Antibody recognition of the invasion protein IagB

IagB is an invasion protein associated with a type III secretion system. The site considered here is a largely helical surface that combines aromatic and aliphatic side chains with polar loops and scattered charges. The binder is an antibody Fv, and residues are numbered sequentially along each chain rather than by an antibody scheme.

Target sequence: MKRLLLLWLLLSQGALANCWDSAGHRYHVDPYLLFAIAKVESGMNPHAVGWNRDGTRDVGLMQINSIHFPELQRAGIDEARLMSEPCTSIRVGASILSGMINVYGNNWEAVGAYNAGLKKENYPQRMVYARKVWQTYQHIKTRPAY

Starting design: VH: QVQLQESGPGLVKPSETLSLTCTVSGFSISSYNWHWVRQAPGKGLEWLGVIDGRRRAIYNTPFTSRLTISVDTSKNQFSLKLSSVTAADTAVYYCARLGILEDAHWGQGTLVTVSS VL: EIVLTQSPDFQSVTPKEKVTITCRASQSIFEFLHWYQQKPDQSPKLLIKHFSELVSGIPSRFSGSGSGTDFTLTINSLEAEDAATYYCQQDLSSPLTFGQGTKLEIK

The predicted pose of the binder on its target:
């Protein structure tokens, strides 16, 4: 029984490893950066839900904000899929990060915009988030989790 | 391993268009960010712009009216075109892959002289 | 645009001495400062990323320090092959910018 459970866990982690690389390739973003964002956003919990002061919520592994849900629903991606399909959450998160890179370039402000968005007055919040992702990445590369 | 190699004419006449190509091996060009940087003789490094696979290029402000960076995925190449050149555009031109988390990869550089 | 100003522009140094090069940013760039070495007729070579992280394969005599707007590259016990031009570079915001460079020569 423990041997079968261990094998299942190894297969599950291998499947997620493919999703990081495939999402990174598809959206032209660094897979390690996507992994660091997931760690910051949800602690690698695909069922995480956060509630925001403006009434929106962040859902799943990549903490996809509910402001994106109308567009995602038109693409066949509902909230349930974001929580039950970690690879879908990773792809959607990669798409959002790719959009920030399109605006700011491949730099740390784009990373900050993943969380804090594009508003000019949110520059301090972008910097806070970018530093948090960088610090988390430093811990990941000294202790590879995936 | 990733290798980048610049190619193109070493001599360009004033008012003409400078055209360079960077050939990438070891990685798919559609996967990462690809930069052009130049260095005038005896001067420092100047970032020109970046292209990210299928995205539009982002240019340094002084070059937005004259610079075009493009990608040819079938040849695994990205290119630079700088129009209306003057002697001030004489430089060694580098292509590079510069990630915010990765180590940097640079081409060997190619000297382009703008002279009549 | 974030301007990086290096000091000194030029330094003539004796082997085995400690060398310090500074880089000042026009605004805080936090940890997002990198150092390059460039030898004559060669491409830039990344030495240090994120102000203090030594790149694999770079000799331990190189180190980086700093905070926010003021950064330092240190070469402890200079060697002859360290004669080069050194650049700081930021990737916090577009455009990516480099310092003007610091040229080190051996006395």
């Amino acid at each position: 029984m423990k041997r079968l459970l261990l094998l299942w866990l190894l297969l599950s982690q291998g499947a997620l490893a493919n999703c990081w690389d495939s999402a990174g390739h598809r959206y032209h973003v660094d897979p390690y950066l996507l992994f660091a964002i997931a760690k910051v956003e949800s602690g690698m919990n695909p069922h995480a839900v956060g509630w925001n002061r403006d009434g929106t919520r962040d859902v799943g592994l990549m903490q996809i904000n509910s402001i994106h849900f109308p567009e995602l629903q038109r693409a066949g991606i509902d909230e349930a899929r974001l929580m039950s399909e970690p690879c879908t959450s990773i792809r959607v998160g990669a798409s959002i990060l790719s959009g920030m890179i399109n605006v700011y370039g491949n730099n740390w402000e784009a990373v900050g915009a993943y969380n804090a968005g594009l508003k000019k007055e949110n520059y301090p919040q972008r910097m806070v988030y970018a530093r948090k992702v960088w610090q988390t990445y430093q811990h990941i590369k000294t202790r590879p989790a995936y | 391993q990733v290798q980048l190699q610049e190619s193109g004419p070493g001599l360009v006449k004033p008012s003409e268009t400078l055209s360079l190509t960077c050939t990438v091996s070891g990685f798919s060009i559609s996967s990462y960010n690809w930069h052009w940087v130049r260095q005038a003789p005896g001067k420092g490094l100047e970032w020109l712009g970046v292209i990210d696979g299928r995205r539009r290029a982002i240019y340094n402000t002084p070059f937005t009216s004259r610079l075009t960076i493009s990608v040819d995925t079938s040849k695994n190449q990205f290119s630079l075109k700088l129009s209306s050149v003057t002697a001030a555009d004489t430089a060694v031109y580098y292509c590079a892959r510069l990630g915010i988390l990765e180590d940097a990869h640079w081409g060997q550089g190619t000297l382009v002289t703008v002279s009549s | 645009e974030i301007v990086l100003t290096q000091s000194p522009d030029f330094q003539s140094v004796t082997p085995k001495e400690k060398v310090t090069i500074t880089c000042r940013a026009s605004q805080s760039i936090f940890e997002f400062l990198h150092w390059y070495q460039q030898k004559p007729d060669q491409s830039p070579k990344l030495l240090i990323k994120h102000f203090s992280e030594l790149v694999s394969g770079i000799p331990s005599r190189f180190s980086g320090s700093g905070s926010g707007t003021d950064f330092t590259l240190t070469i402890n016990s200079l060697e002859a092959e360290d004669a080069a031009t050194y650049y700081c570079q930021q990737d916090l915001s577009s455009p990516l910018t480099f310092g003007q460079g610091t040229k080190l020569e051996i006395k």

At the start, heavy-chain CDR-H3 lies against target Leu33, Trp108 and Tyr137, while CDR-H1 and CDR-H2 gather around target His28. The light chain covers the target helix bearing Met127, Arg131 and Trp134. Below, binder residues are marked heavy-chain or light-chain, and all others belong to IagB. Each variant is built on and compared with the reference, the best design up to that point. All structures and binding effects described here are computed, not measured.

Variant 1. Tyrosine stands in place of heavy-chain Arg55, tryptophan in place of heavy-chain Leu101, and phenylalanine in place of light-chain Ser94. The arginine hydrogen-bonds to Ser98, Asn102 and the Tyr27 backbone; the leucine rests against Leu33, Trp108 and Tyr137; the serine hydrogen-bonds to Asn107 and the Tyr104 backbone. The combination is computed to be strongly unfavorable. No reliable binding geometry emerges, so crowding by the new rings is only a possibility.

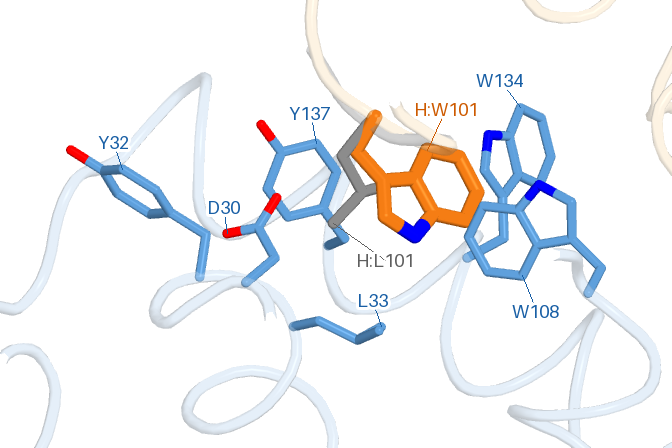
Tryptophan in place of heavy-chain Leu101, laid onto the reference pose near Leu33, Trp108 and Tyr137, with the old side chain gray, the new one orange and target residues blue. Dashes in these pictures mark polar contacts in a single prediction; only those that persist from model to model count as bonds in the text.

Variant 2. This variant has methionine in place of heavy-chain Ile100, isoleucine in place of heavy-chain Leu101, and valine in place of light-chain Ser94. Heavy-chain Ile100 contacts Asn107 and Trp108, next to the leucine's nonpolar patch and the serine's polar partners. The changes are predicted to destabilize the complex greatly, and the antibody cannot be placed with confidence. The heavy-chain changes preserve hydrophobicity, which suggests that either their shape or the lost serine hydroxyl matters.

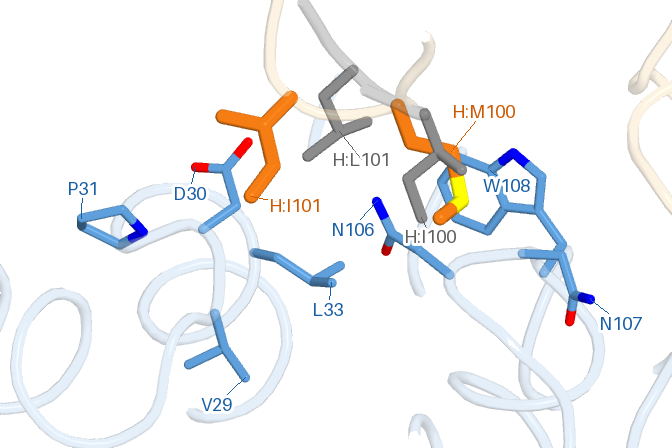
Methionine and isoleucine in place of heavy-chain Ile100 and Leu101, laid onto the reference pose near Leu33, Asn107 and Trp108.

Variant 3. Glutamate in place of heavy-chain Arg55 reverses a charge beside His28 and Asn102, and phenylalanine in place of heavy-chain Leu101 enlarges the residue facing Leu33, Trp108 and Tyr137. The pair is computed to be highly unfavorable. Without a dependable model of the complex, neither change can be singled out.

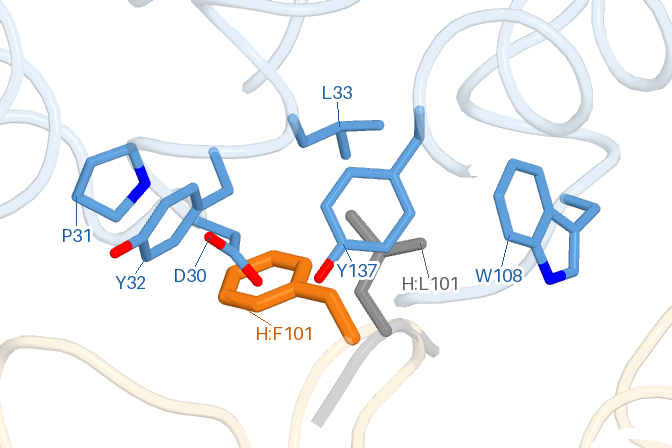
Phenylalanine in place of heavy-chain Leu101, laid onto the reference pose near Leu33, Trp108 and Tyr137.

Variant 4. Asparagine goes in place of heavy-chain Asp52, which has no persistent contact, and aspartate in place of heavy-chain Glu102, which lies near the similarly charged Asp30. Together they are predicted to stabilize the complex, and this variant becomes the reference. The asparagine meets His28, the new aspartate hydrogen-bonds to Tyr137 although still near Asp30, and heavy-chain Leu101 gains contact with target Tyr32. Any of these additions may contribute.

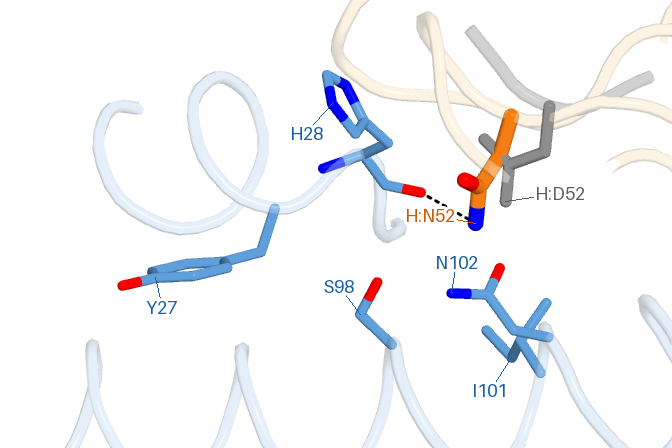
Asparagine in place of heavy-chain Asp52, with target His28, Ser98 and Asn102.

Variant 5. CDR-L3 receives leucine in place of light-chain Asp91 and tyrosine in place of light-chain Ser94. The aspartate bonds backbone to backbone with Trp108, and the serine engages Tyr104 and Asn107. The result is computed to be very unfavorable, with no trustworthy bound arrangement. Bulkier residues may prevent the close approach these hydrogen bonds require.

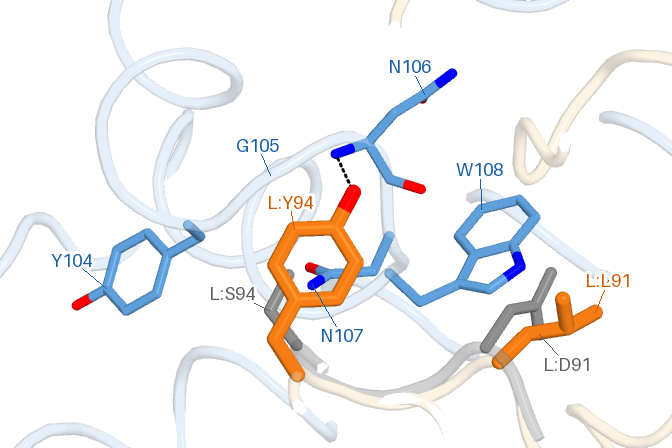
Leucine and tyrosine in place of light-chain Asp91 and Ser94, with target Tyr104 through Trp108.

Variant 6. Aspartate returns in place of heavy-chain Asn52, which touches His28. It comes with lysine in place of heavy-chain Ala57, which has no regular partner, and phenylalanine in place of the hydrogen-bonding light-chain Ser94. The set is predicted to destabilize the complex severely, leaving its geometry uncertain. Loss of the serine is a plausible cause, though it never occurs alone.

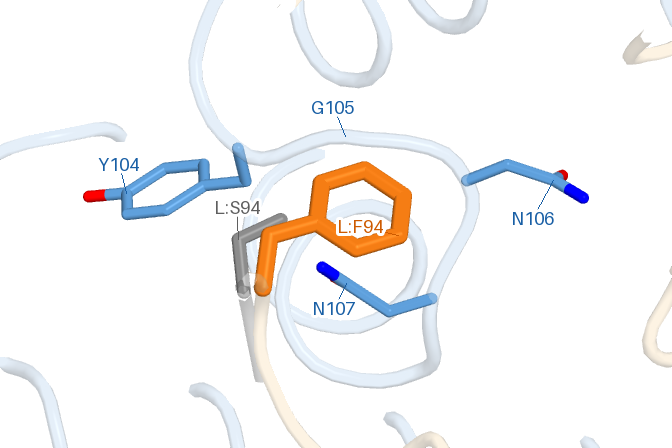
Phenylalanine in place of light-chain Ser94, laid onto the reference pose near Tyr104 and Asn107.

Variant 7. Asparagine appears in place of heavy-chain Tyr32, histidine in place of heavy-chain Leu98, and tryptophan in place of light-chain Asp91. The tyrosine grazes His28, while the leucine and aspartate backbones bond to Asn106 and Trp108, respectively. These changes are computed to be strongly unfavorable. The antibody adopts a different pose, with the tryptophan against Tyr27 and the other new residues disengaged, suggesting that the original fit cannot accommodate all three.

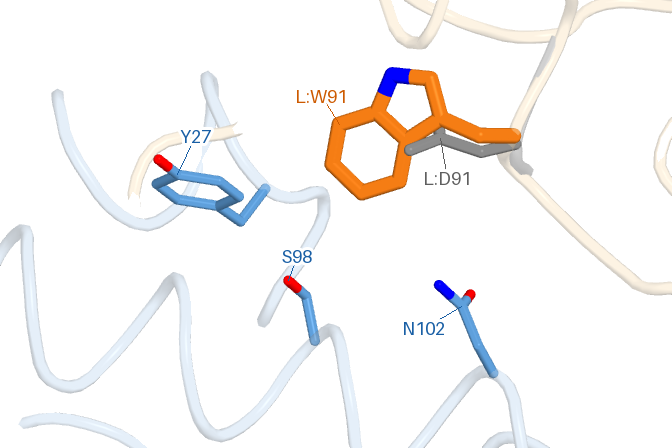
Tryptophan in place of light-chain Asp91, with the reference binder laid onto the variant's pose near Tyr27, Ser98 and Asn102.

Variant 8. The only change is tryptophan in place of light-chain Glu31, which forms a salt bridge with Arg131 and leans on Trp134. It is predicted to destabilize the complex greatly. No credible pose remains, but the likely reading is that a large neutral ring cannot substitute for the charge pair, even beside an aromatic target residue.

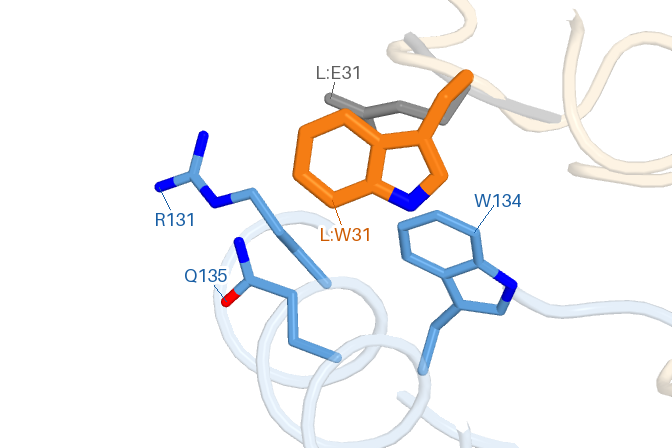
Tryptophan in place of light-chain Glu31, with target Arg131 and Trp134.

Variant 9. Arginine in place of heavy-chain Ser31 accompanies glycine in place of heavy-chain Arg55. In the reference, the serine hydrogen-bonds to His25, and the old arginine only brushes Tyr27, His28 and Asn102. The pair is computed to be favorable and is carried forward. The new arginine lies along His25 and forms a salt bridge with Asp21, while heavy-chain Asn33 shifts its hydrogen bond from Asn106 to the His28 backbone. The added charge pair probably outweighs the marginal contacts that glycine gives up.

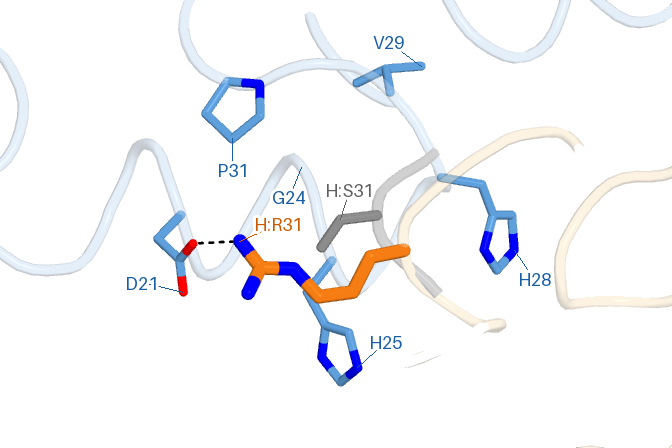
Arginine in place of heavy-chain Ser31, with target Asp21 and His25.

Variant 10. Glycine in place of heavy-chain Arg31 removes the partner of Asp21 and His25, while phenylalanine in place of heavy-chain Leu101 alters the contact with target Tyr32, Leu33, Trp108 and Tyr137. A large destabilization is predicted, and the binding mode is unresolved. The missing salt bridge, an ill-fitting ring or both could be responsible.

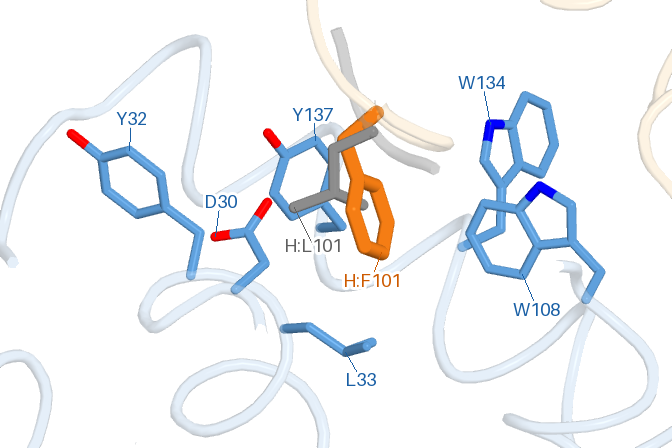
Phenylalanine in place of heavy-chain Leu101, with target Tyr32, Leu33, Trp108 and Tyr137.

Variant 11. Tyrosine stands in place of heavy-chain Asp102, which forms a salt bridge with Arg3 in the current reference. The change is computed to be unfavorable. The tyrosine finds no lasting partner, so a short acidic residue seems better suited here, although the aspartate's own partners vary between models.

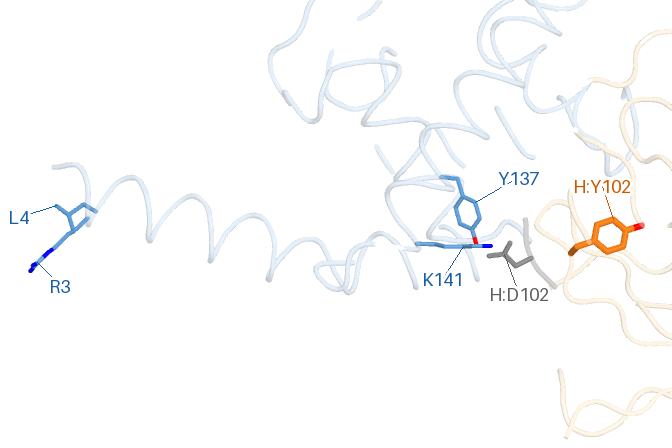
Tyrosine in place of heavy-chain Asp102, with target Arg3, Tyr137 and Lys141.

Variant 12. The changes are aspartate in place of heavy-chain Asn52, leucine in place of heavy-chain Ile100, and phenylalanine in place of heavy-chain Leu101. The asparagine contacts His28 and bonds to Asn102, while the other two cover the patch around Trp108. The variant is predicted to destabilize the complex severely. The aspartate merely skims His28, the new leucine loses Asn106, and the phenylalanine loses target Tyr32. CDR-H1 contacts with Asp30 and the His28 backbone also disappear, pointing to a loosening across several loops.

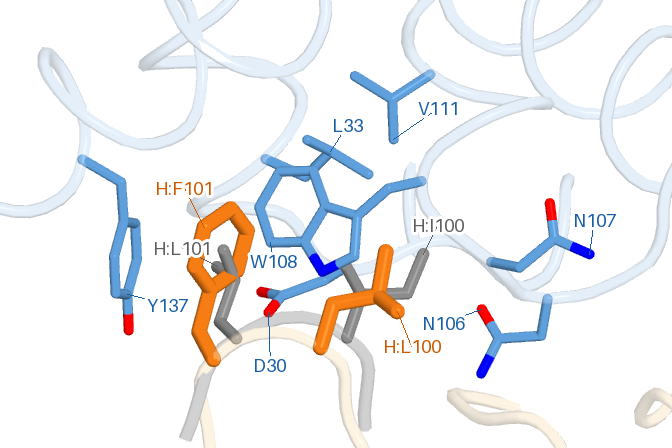
Leucine and phenylalanine in place of heavy-chain Ile100 and Leu101, with target Leu33, Asn107, Trp108 and Tyr137.

Variant 13. Threonine goes in place of heavy-chain Val50, glutamine in place of heavy-chain Asn52, and serine in place of heavy-chain Arg54. The valine scarcely reaches Asn106; the other two touch His28, and the asparagine also bonds to Asn102. Computed to be favorable, all three changes enter the reference. Glutamine and serine keep the His28 contact, glutamine hydrogen-bonds to Ser98, and threonine has no stable partner. The longer amide's reach may explain the gain, but its effect is not isolated.

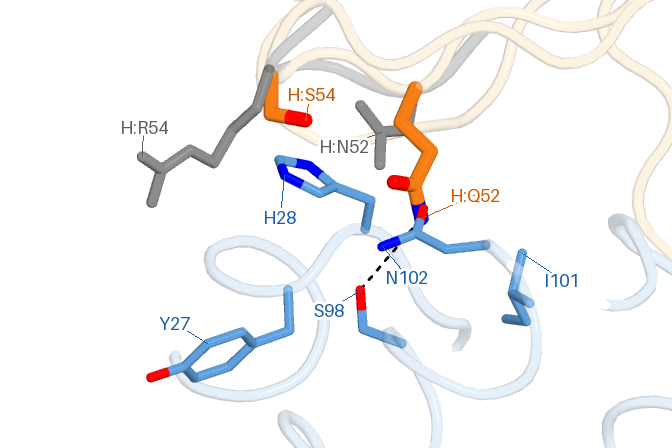
Glutamine and serine in place of heavy-chain Asn52 and Arg54, with target His28, Ser98 and Asn102.

Variant 14. Arginine appears in place of heavy-chain Tyr32, which makes only glancing contact with His28 and Asp30. This change is predicted to stabilize the complex and is retained. The arginine lies against Asp30 and forms a salt bridge with it. That pairing apparently more than offsets a new approach of light-chain Lys49 to the similarly charged Lys141.

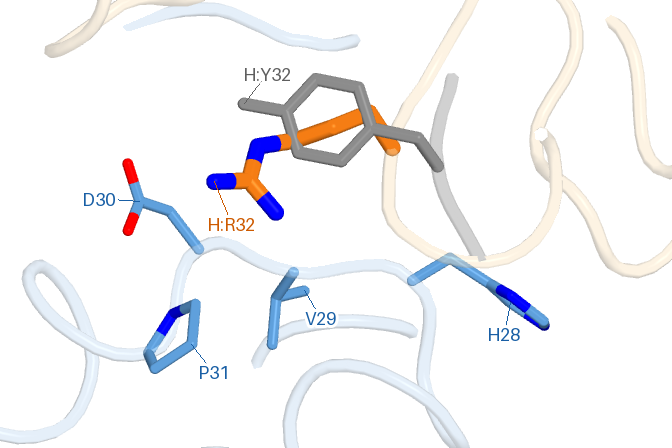
Arginine in place of heavy-chain Tyr32, with target His28 and Asp30.

Variant 15. Aspartate in place of heavy-chain Gln52 is combined with leucine in place of heavy-chain Ser54. The glutamine now bonds to Ser98 and Asn102 and touches Ile101, while the serine contacts His28 and bonds to it through its own backbone. The pair is computed to be roughly neutral, so the reference stands. Both new residues rest on His28, heavy-chain Arg56 picks up Ser98, and heavy-chain Ser30 loses its bond to His25. Neighboring residues may thus compensate for the missing glutamine.

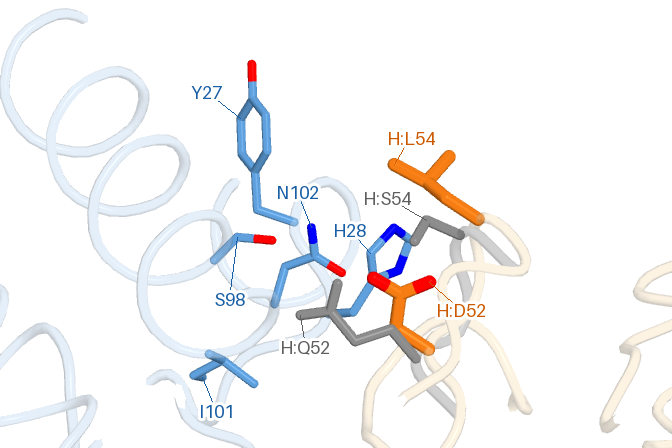
Aspartate and leucine in place of heavy-chain Gln52 and Ser54, with target His28, Ser98, Ile101 and Asn102.

The best design is variant 14, which has a confidently modelled interface and is predicted to be far more favorable than the start. It carries heavy-chain Arg31, Arg32, Thr50, Gln52, Ser54, Gly55 and Asp102, with the light chain unchanged.

Final design: VH: QVQLQESGPGLVKPSETLSLTCTVSGFSISRRNWHWVRQAPGKGLEWLGTIQGSGRAIYNTPFTSRLTISVDTSKNQFSLKLSSVTAADTAVYYCARLGILDDAHWGQGTLVTVSS VL: EIVLTQSPDFQSVTPKEKVTITCRASQSIFEFLHWYQQKPDQSPKLLIKHFSELVSGIPSRFSGSGSGTDFTLTINSLEAEDAATYYCQQDLSSPLTFGQGTKLEIK

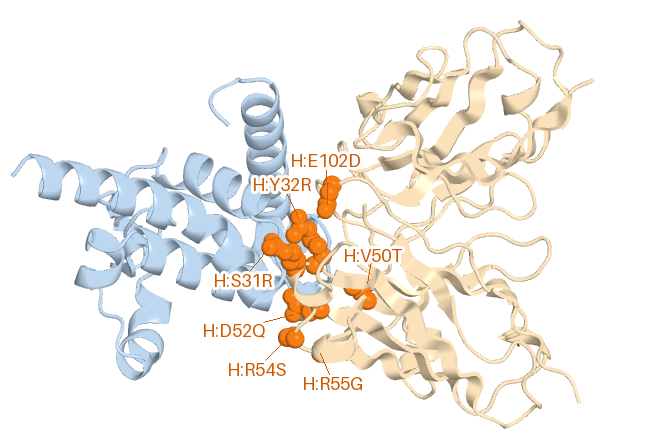
The whole final complex, with IagB pale blue, the antibody pale orange and side chains that differ from the start as orange spheres.

The predictions favor a binder that matches the charges around IagB's nonpolar patch. Arginines at heavy-chain positions 31 and 32 meet Asp21 and Asp30, and glutamates at light-chain positions 31 and 53 meet Arg131 and Lys141. Single changes directly support heavy-chain Arg32 and light-chain Glu31, and favor aspartate over tyrosine at heavy-chain position 102.

At the center, the models favor aliphatic heavy-chain Ile100 and Leu101 against Leu33 and Trp108, with aromatic light-chain Phe30 and Phe32 along the neighboring helix. Polar contacts complete the fit: the CDR-L3 backbone pairs with Trp108 and Glu109, small light-chain Ser94 bonds to Tyr104 and Asn107, and an amide suits heavy-chain position 52, though it is not indispensable. The predictions argue against trading the light-chain Glu31 salt bridge for bulk. On the evidence of combined changes only, they also argue against reshaping heavy-chain positions 100 and 101 or putting larger hydrophobic residues at light-chain positions 91 and 94.